Target, the DUF6292 domain-containing protein from Actinoplanes: MTPWEYLRAVAEALEAAGVAVADWRADDDEGWIPFDRARPSAVTWDYDQAGLGWSAQTGWYLLLITSPGRRVSRPLPATATAEPSVVVAAVLDCR

Starting nanobody (VHH), numbered sequentially along the chain: QVQLQESGGGLVQPGGSLRLSCAASGRISSRNIASWFRQAPGKEREFVAVALLSGGKTFYADSVQGRFTVSRDDAKNTVYLQMNSLKPEDTAVYYCAIVVVIGRFKSEVYWGQGTQVTVSA

Backbone model:
């Protein structure tokens, strides 16, 4: 299983659970799933950008970014190998 | 393989109520996430409600909060959406979706075919 396939699976599960996502990207050790602020979503944050970060070493985290460059990173209770439904539940609980 | 079938839609007056059902064929692990979406003509599909795991938390779109209730009967593999105080803006085809854990790193997503809800005076 590649990081690309894993993040795709998580992004699909997020969409099906009502968390609107705009895209997904992955490289060797890190990934990013930006939320889509243009669509209704089960979770929203009052930031210019929001999304999920993934680290192969430390797991999932919420990244919230406000222009000009203020950012907040909040670890989620989901490991780097967590099942996609576990990641979704962690996001929904983080609101 | 799992198939989902929505039912319970229909024509109702503003202020009325409907209860939608989403029945799953086949066996589904109780460790799943069930959700409802809707799509009005000419608009994109939008989130309505989600229920985490059996007995878990529920979340709602702002537009339906306080009026709609999602619930689950895992013994019957069925998810419900109780819709009260219906408004014309609730007119849409309603779809259910279920995310099922398949393996350690994989889940599958199943979608229903939809049921029409029309709220009109």
């Amino acid at each position: 299983m590649t990081p690309w396939e894993y993040l795709r699976a998580v992004a699909e599960a997020l969409e099906a659970a009502g968390v609107a996502v705009a895209d997904w990207r992955a490289d060797d050790d890190e990934g990013w799933i930006p939320f889509d602020r243009a669509r209704p979503s089960a979770v929203t944050w009052d930031y210019d950008q929001a999304g999920l970060g993934w680290s192969a070493q430390t797991g999932w985290y919420l990244l919230l970014i406000t222009s000009p460059g203020r950012r907040v990173s909040r670890p989620l209770p989901a490991t780097a190998t967590a099942e996609p439904s576990v990641v979704v539940a962690a996001v929904l609980d983080c609101r | 393989q799992v198939q989902l079938q929505e039912s319970g839609g229909g024509l109702v007056q503003p202020g009325g109520s409907l209860r939608l059902s989403c029945a799953a064929s086949g066996r589904i692990s109780s460790r799943n996430i069930a959700s409802w979406f809707r799509q009005a003509p000419g608009k994109e599909r939008e989130f309505v409600a989600v229920a985490l795991l059996s007995g878990g938390k529920t979340f709602y779109a702002d537009s339906v909060q306080g009026r709609f209730t999602v619930s689950r009967d895992d013994a019957k593999n069925t998810v419900y959406l109780q819709m009260n105080s219906l408004k014309p803006e609730d007119t849409a085809v309603y779809y259910c979706a279920i995310v099922v854990v398949i393996g350690r790193f994989k889940s599958e997503v199943y979608w229903g075919q939809g049921t029409q809800v029309t709220v009109s005076a």

All structures and binding effects here are computed predictions that would need to be confirmed by experiment.

## Trial 1

K57Y and S107G are tested as a pair, K57->Y/S107->G, and predicted binding is much weaker. The variant cannot be placed reliably on the target. In the starting design, K57 in CDR2 forms a salt bridge with target D93, while S107 in CDR3 only grazes target P84. Tyrosine lacks lysine's positive charge and glycine loosens a loop, so either could be responsible. The starting sequence remains the working design.

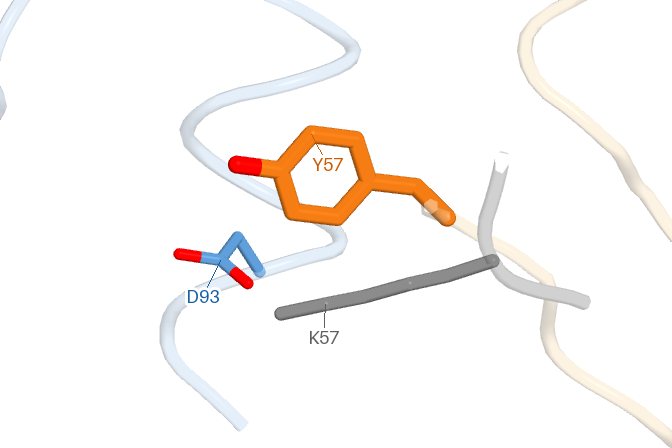
Binder K57->Y beside target D93, with the old side chain gray, the new one orange and target residues blue. These views use one predicted model apiece and draw its polar contacts as dashes; the text goes by what most predictions agree on, which may be fewer bonds.

## Trial 2

S30->D/G55->V/V101->F gives a large predicted gain, and all three mutations enter the working design. In CDR3, V101 lay against the charged target E83, whereas F101 rests on P84, whose ring suits an aromatic partner. In CDR2, G55 had no stable contact, and V55 now meets target V86. Position 30 in CDR1 makes no lasting contact before or after.

The pose also shifts. Binder I33 moves from target S85 and V88 to A13, L52 reaches V88, and R104 hydrogen-bonds to the T81 backbone. Better hydrophobic matching is a plausible cause, though the credit cannot be divided.

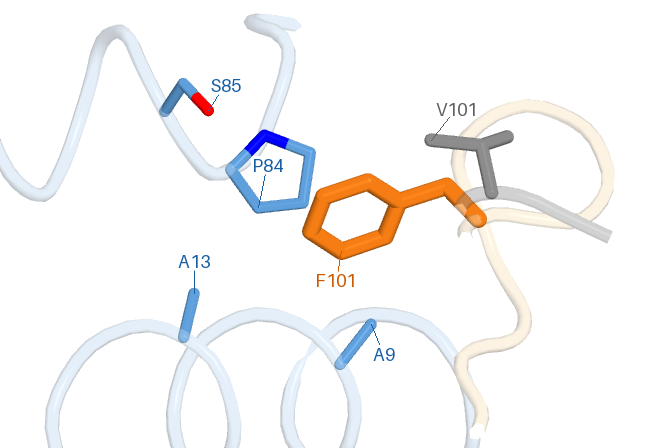
Binder V101->F near target A9, A13, P84 and S85, with the old binder overlaid on the new pose.

## Trial 3

With I33->V/S35->G/V50->I, the design ranks far worse and has no dependable binding mode. In the working design, these positions face an alanine-rich target helix: I33 touches A13, S35 hydrogen-bonds to the A16 backbone, and V50 touches A17. The mutations shorten the first side chain, remove the hydroxyl from the second and enlarge the third. Any of these might spoil a close fit, and none is kept.

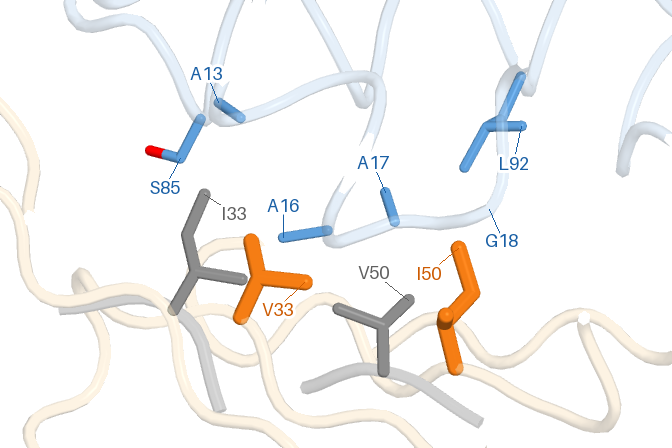
Binder V50->I and I33->V near target A13, A16, A17, G18, S85 and L92.

## Trial 4

The modelled interaction gets much weaker with S35->I/S54->N, and the pair is dropped. No reliable complex emerges. S54 in CDR2 only brushed target E83 and S85, so the clearer suspect is position 35 in CDR1. Isoleucine, like glycine before it, has no hydroxyl to offer the backbone of target A16, and it also needs more room.

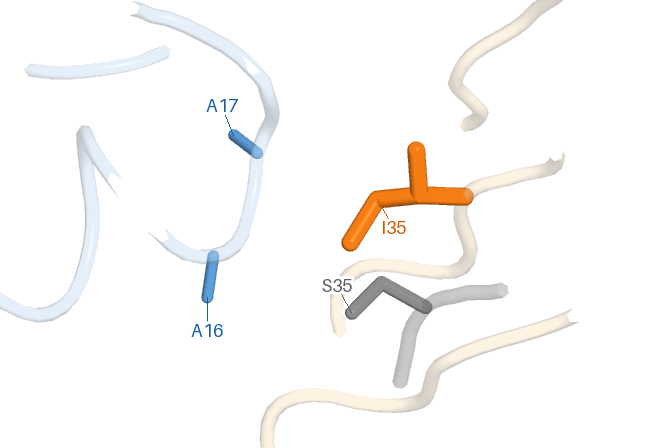
Binder S35->I beside target A16 and A17.

## Trial 5

L52->I/R104->K brings a predicted loss, leaving the working design unchanged. In CDR3, K104 preserves the hydrogen bond to the target T81 backbone and adds contact with E83. In CDR2, I52 keeps leucine's partners, target V88 and A89, and adds S85. Elsewhere, however, binder I33 trades A13 for S85, V55 leaves V86 and S107 leaves A9. Even conservative substitutions appear able to unsettle neighbouring contacts.

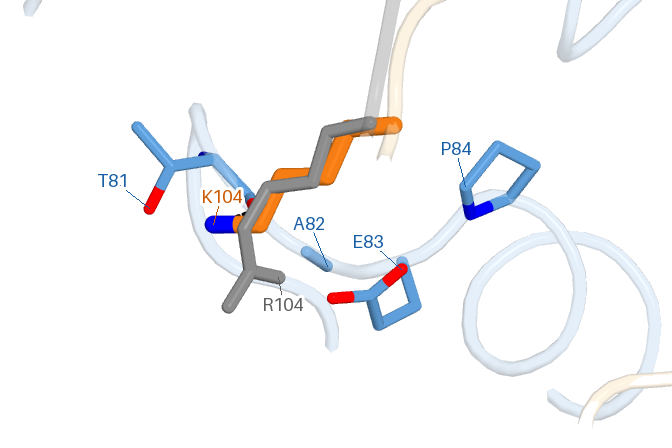
Binder R104->K beside target T81, A82, E83 and P84.

## Trial 6

The design carrying F59->N/F101->V ranks far worse and is set aside. N59 in CDR2 exchanges phenylalanine's hydrophobic contact with target L92 for a hydrogen bond to the A42 backbone. V101 goes from target P84 back to E83. The pose shifts toward the starting arrangement, with binder I33 again on S85 and V88, and V55 off V86. This suggests that F101 helps hold the newer pose, although the mutation at 59 confounds the test.

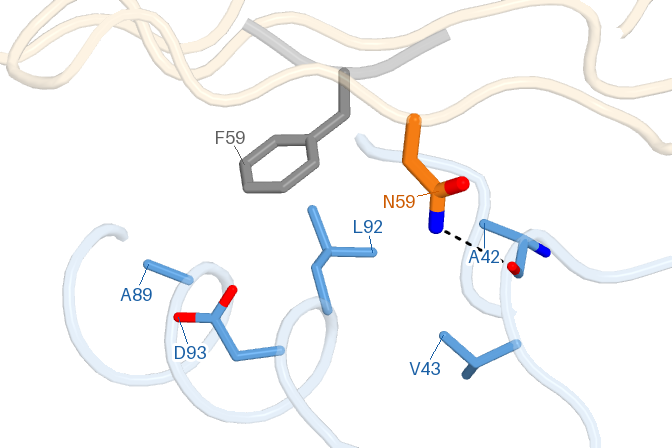
Binder F59->N near target A42, V43, A89, L92 and D93.

## Trial 7

For V50->T/F105->W, the result is a large predicted loss, so neither mutation is carried forward. T50 still touches target A17, and W105 in CDR3 still touches M1 and Y6. Binder S107 loses target A9, while F47 and V99 gain contacts. These differences do not readily explain so large an effect. One possibility is that threonine's hydroxyl is poorly accommodated against a nonpolar alanine.

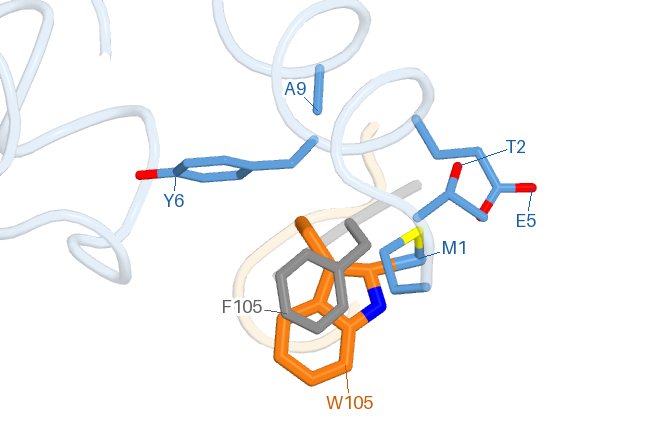
Binder F105->W near target M1, T2, E5, Y6 and A9.

## Trial 8

Predicted binding becomes much weaker after R104->Y/S107->Q, and the working design stands. The variant has no trustworthy placement. Before mutation, binder R104 hydrogen-bonds to the target T81 backbone, while S107 sits against A9 and hydrogen-bonds to E12. Tyrosine and glutamine can both form hydrogen bonds, but their different shapes may put the polar groups in the wrong places.

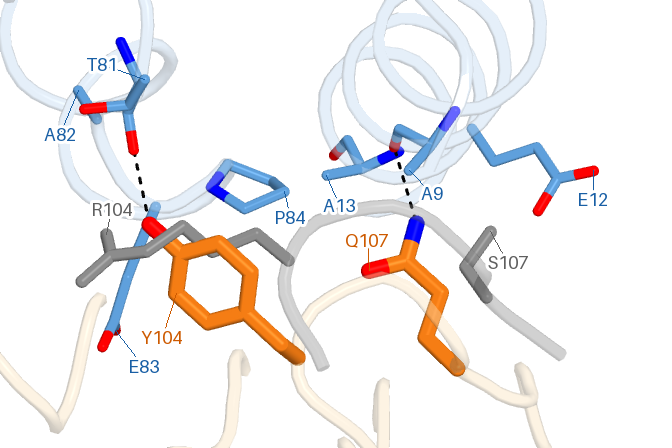
Binder R104->Y and S107->Q near target A9, E12, A13 and T81 through P84.

## Trial 9

R31->K/F101->W ranks worse and is not adopted. R31 in CDR1 forms a salt bridge with target E83, which K31 scarcely reaches despite having the same charge. W101 keeps target P84 and extends to A9, but binder S107 loses A9 and R104 no longer nestles against T81. Arginine's reach may matter, and the larger ring may displace its loop neighbours.

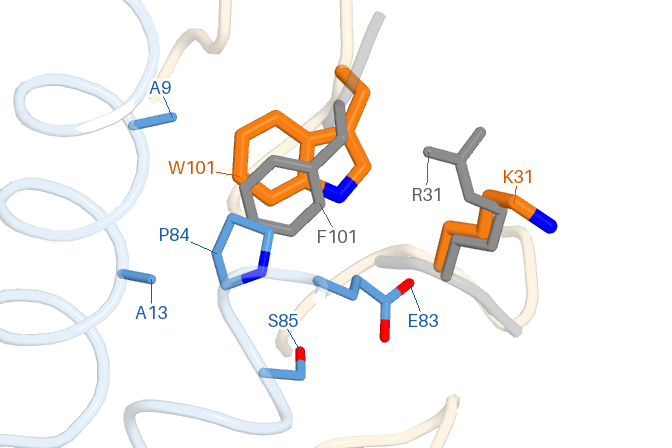
Binder F101->W and R31->K near target A9, A13, E83, P84 and S85.

## Trial 10

With S54->L/V109->M, the modelled interaction gets stronger, and this becomes the working design. Serine 54 hardly engaged target E83 and S85, whereas leucine lies against both. In CDR3, M109 keeps valine's contact with target E12 and also reaches A16. Binder S107 gains a backbone hydrogen bond with target R8. The longer nonpolar side chains probably cover more surface, since even a glutamate offers a hydrocarbon stem to lean on.

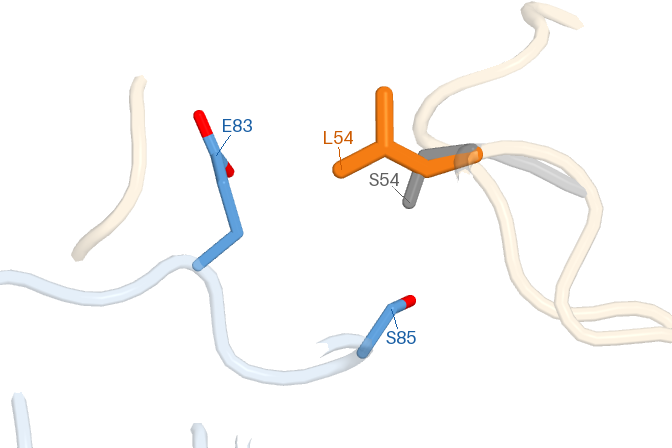
Binder S54->L beside target E83 and S85.

## Trial 11

A large predicted loss follows S35->M/V55->I, and both mutations are discarded. The modelling settles on no credible complex. Methionine cannot reproduce the hydrogen bond from binder S35 to the target A16 backbone, and isoleucine adds bulk where V55 already meets target V86. Glycine, isoleucine and methionine at 35 have now all accompanied large losses, which points toward the hydroxyl without isolating it.

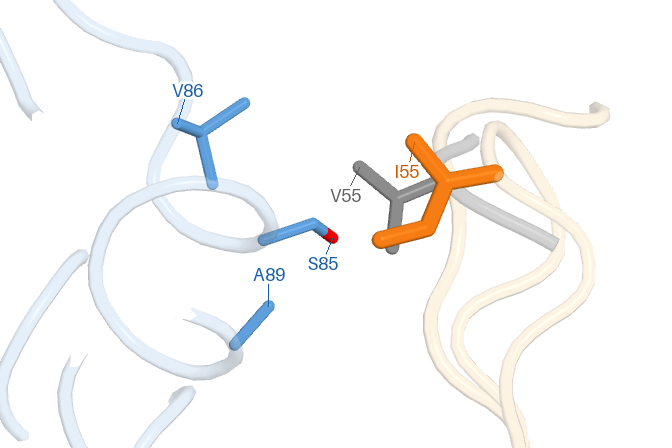
Binder V55->I near target S85, V86 and A89, with the variant overlaid on the earlier pose.

## Trial 12

V50->I/F101->L/S107->G makes predicted binding much weaker, so the working design is retained. Binder S107 had hydrogen bonds with target R8 and E12 and a close fit against A9, but glycine only skims these residues. L101 keeps target P84 while giving up A9, and M109 loses E12. I50 adds A16 to its contact with A17, and binder R104 gains a salt bridge with E83. These additions apparently cannot offset CDR3's looser hold on the helix.

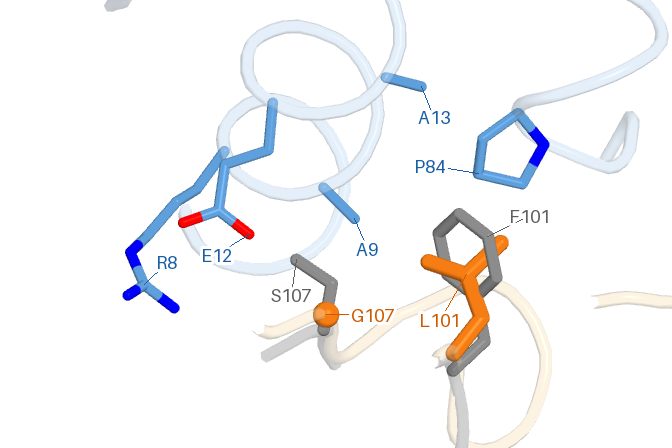
Binder S107->G and F101->L near target R8, A9, E12, A13 and P84.

## Trial 13

The combination V55->M/S107->V ranks far worse and goes no further. M55 spreads from target V86 onto S85 and A89. V107 still lies against target R8, A9 and E12, but the hydrogen bonds are gone. Binder F105 also loses Y6, and M109 loses E12. Filling the space at 107 seems insufficient without a polar group for the glutamate, though methionine may contribute to the loss.

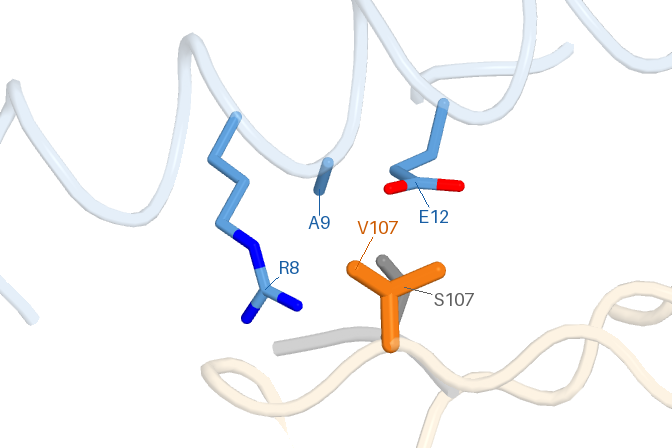
Binder S107->V beside target R8, A9 and E12.

## Trial 14

Under L52->R/S107->D, the modelled interaction gets much weaker, and the pair is rejected. With no convincing structure for the variant, only the old contacts can guide us. Arginine brings a charge to where binder L52 meets the nonpolar target V88 and A89. Aspartate puts a negative charge where S107 hydrogen-bonds to target E12, which is also negative. Either mismatch could be costly.

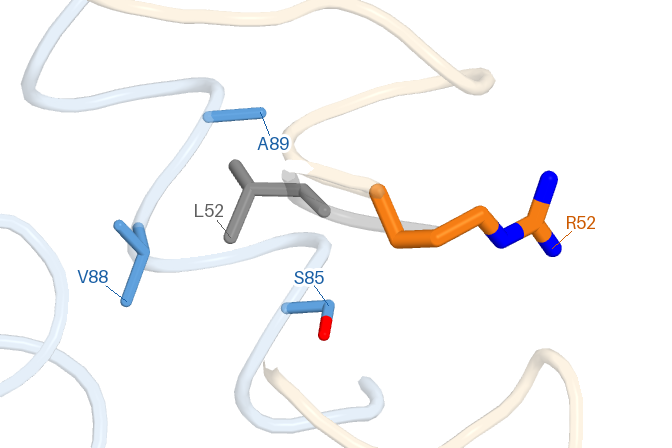
Binder L52->R near target S85, V88 and A89, with the variant overlaid on the earlier pose.

## Trial 15

S107->T/E108->Q yields a predicted gain, and both mutations join the working design. T107 preserves serine's backbone hydrogen bond with target R8, its hydrogen bond to E12 and its contact with A9, and adds a side-chain hydrogen bond to R8. Threonine is shaped much like valine but has a hydroxyl, supporting a role for that group. Binder position 108 only grazes E12 in either form, though removing its negative charge may ease repulsion.

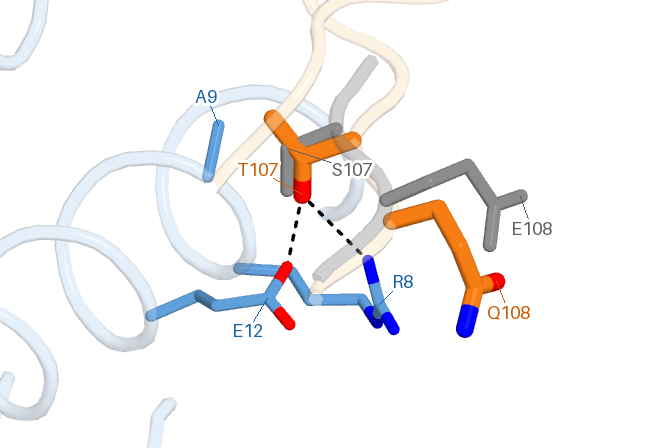
Binder S107->T and E108->Q beside target R8, A9 and E12.

## Trial 16

After F105->Y/M109->S, predicted binding is essentially unchanged, and the working design keeps its place. Y105 retains target M1 and Y6 but loses P84. S109 replaces methionine's contacts with target E12 and A16 by a hydrogen bond to E12, and binder L52 picks up S85. Both positions may tolerate a hydroxyl, or the two effects may cancel.

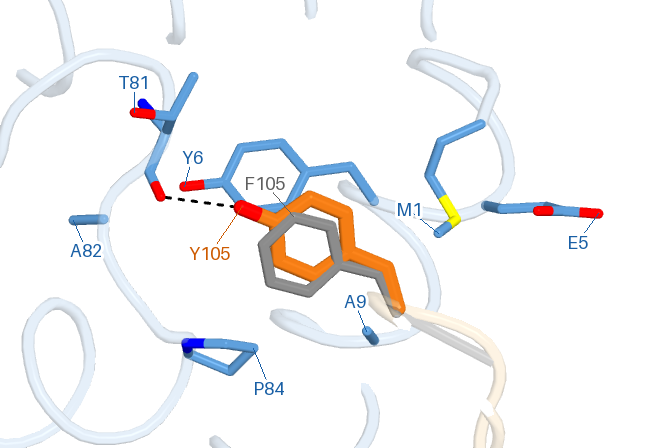
Binder F105->Y near target M1, E5, Y6, A9, T81, A82 and P84.

## Trial 17

V50->Y/T107->K produces a large predicted loss, and neither mutation is kept. The variant's position on the target is uncertain. Tyrosine is much bulkier than the V50 that fits against target A17. Lysine might pair with target E12, but it would also approach the positive R8 and remove threonine's hydroxyl. Crowding and charge repulsion are both plausible explanations.

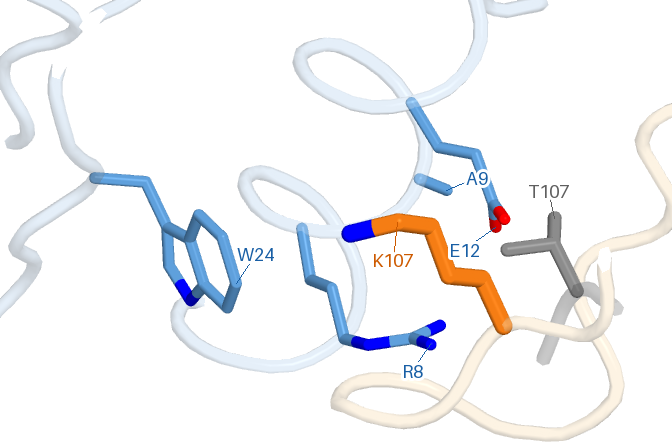
Binder T107->K near target R8, A9, E12 and W24, with the variant overlaid on the earlier pose.

## The design and its target

The best design overall comes from trial 15 and carries S30->D/S54->L/G55->V/V101->F/S107->T/E108->Q/V109->M. It ranks far better than the start, and its interface is predicted with confidence.

Final sequence: QVQLQESGGGLVQPGGSLRLSCAASGRISDRNIASWFRQAPGKEREFVAVALLLVGKTFYADSVQGRFTVSRDDAKNTVYLQMNSLKPEDTAVYYCAIVVFIGRFKTQMYWGQGTQVTVSA

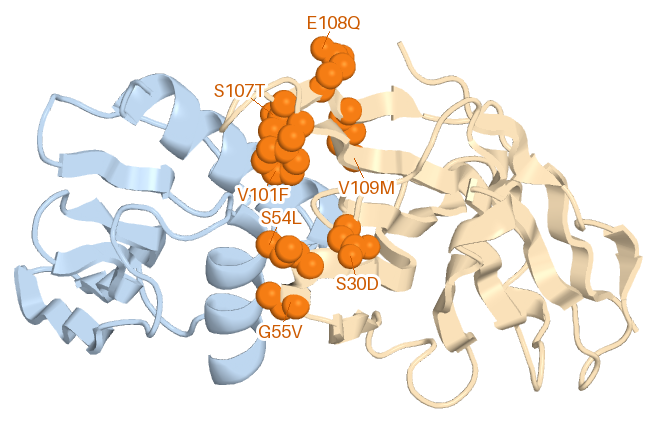
The final complex, with the target pale blue, the binder pale orange and side chains that differ from the start as orange spheres.

The predictions favor a binder that fits closely against two helical stretches of the target. Along E5 to A17, they favor a small hydroxyl-bearing residue at binder 107, preferably threonine, to bond with target R8 and E12. Serine at 35 serves the A16 backbone. Binder I33, V50, M109 and framework F37 and F47 cover the alanines, while F105 meets target M1, Y6 and P84.

Along target E83 to D93, the preference is for hydrophobic side chains of matching size: binder F101 on P84, L54 on E83, V55 on V86, L52 on V88 and A89, and F59 on A89 and L92. Positive residues pair with the surrounding acids, with binder R31 at E83, K57 at D93 and K106 at E5.

Since mutations always come in groups, each individual preference is an inference. Taken together, the predictions argue against removing the hydroxyl at 35 or 107, placing long or charged side chains at 107, putting a charge at 52, and replacing valine at 50 or enlarging it at 55. They favor extending residues that fall short of the target while preserving the hydrogen bonds and salt bridges already in place.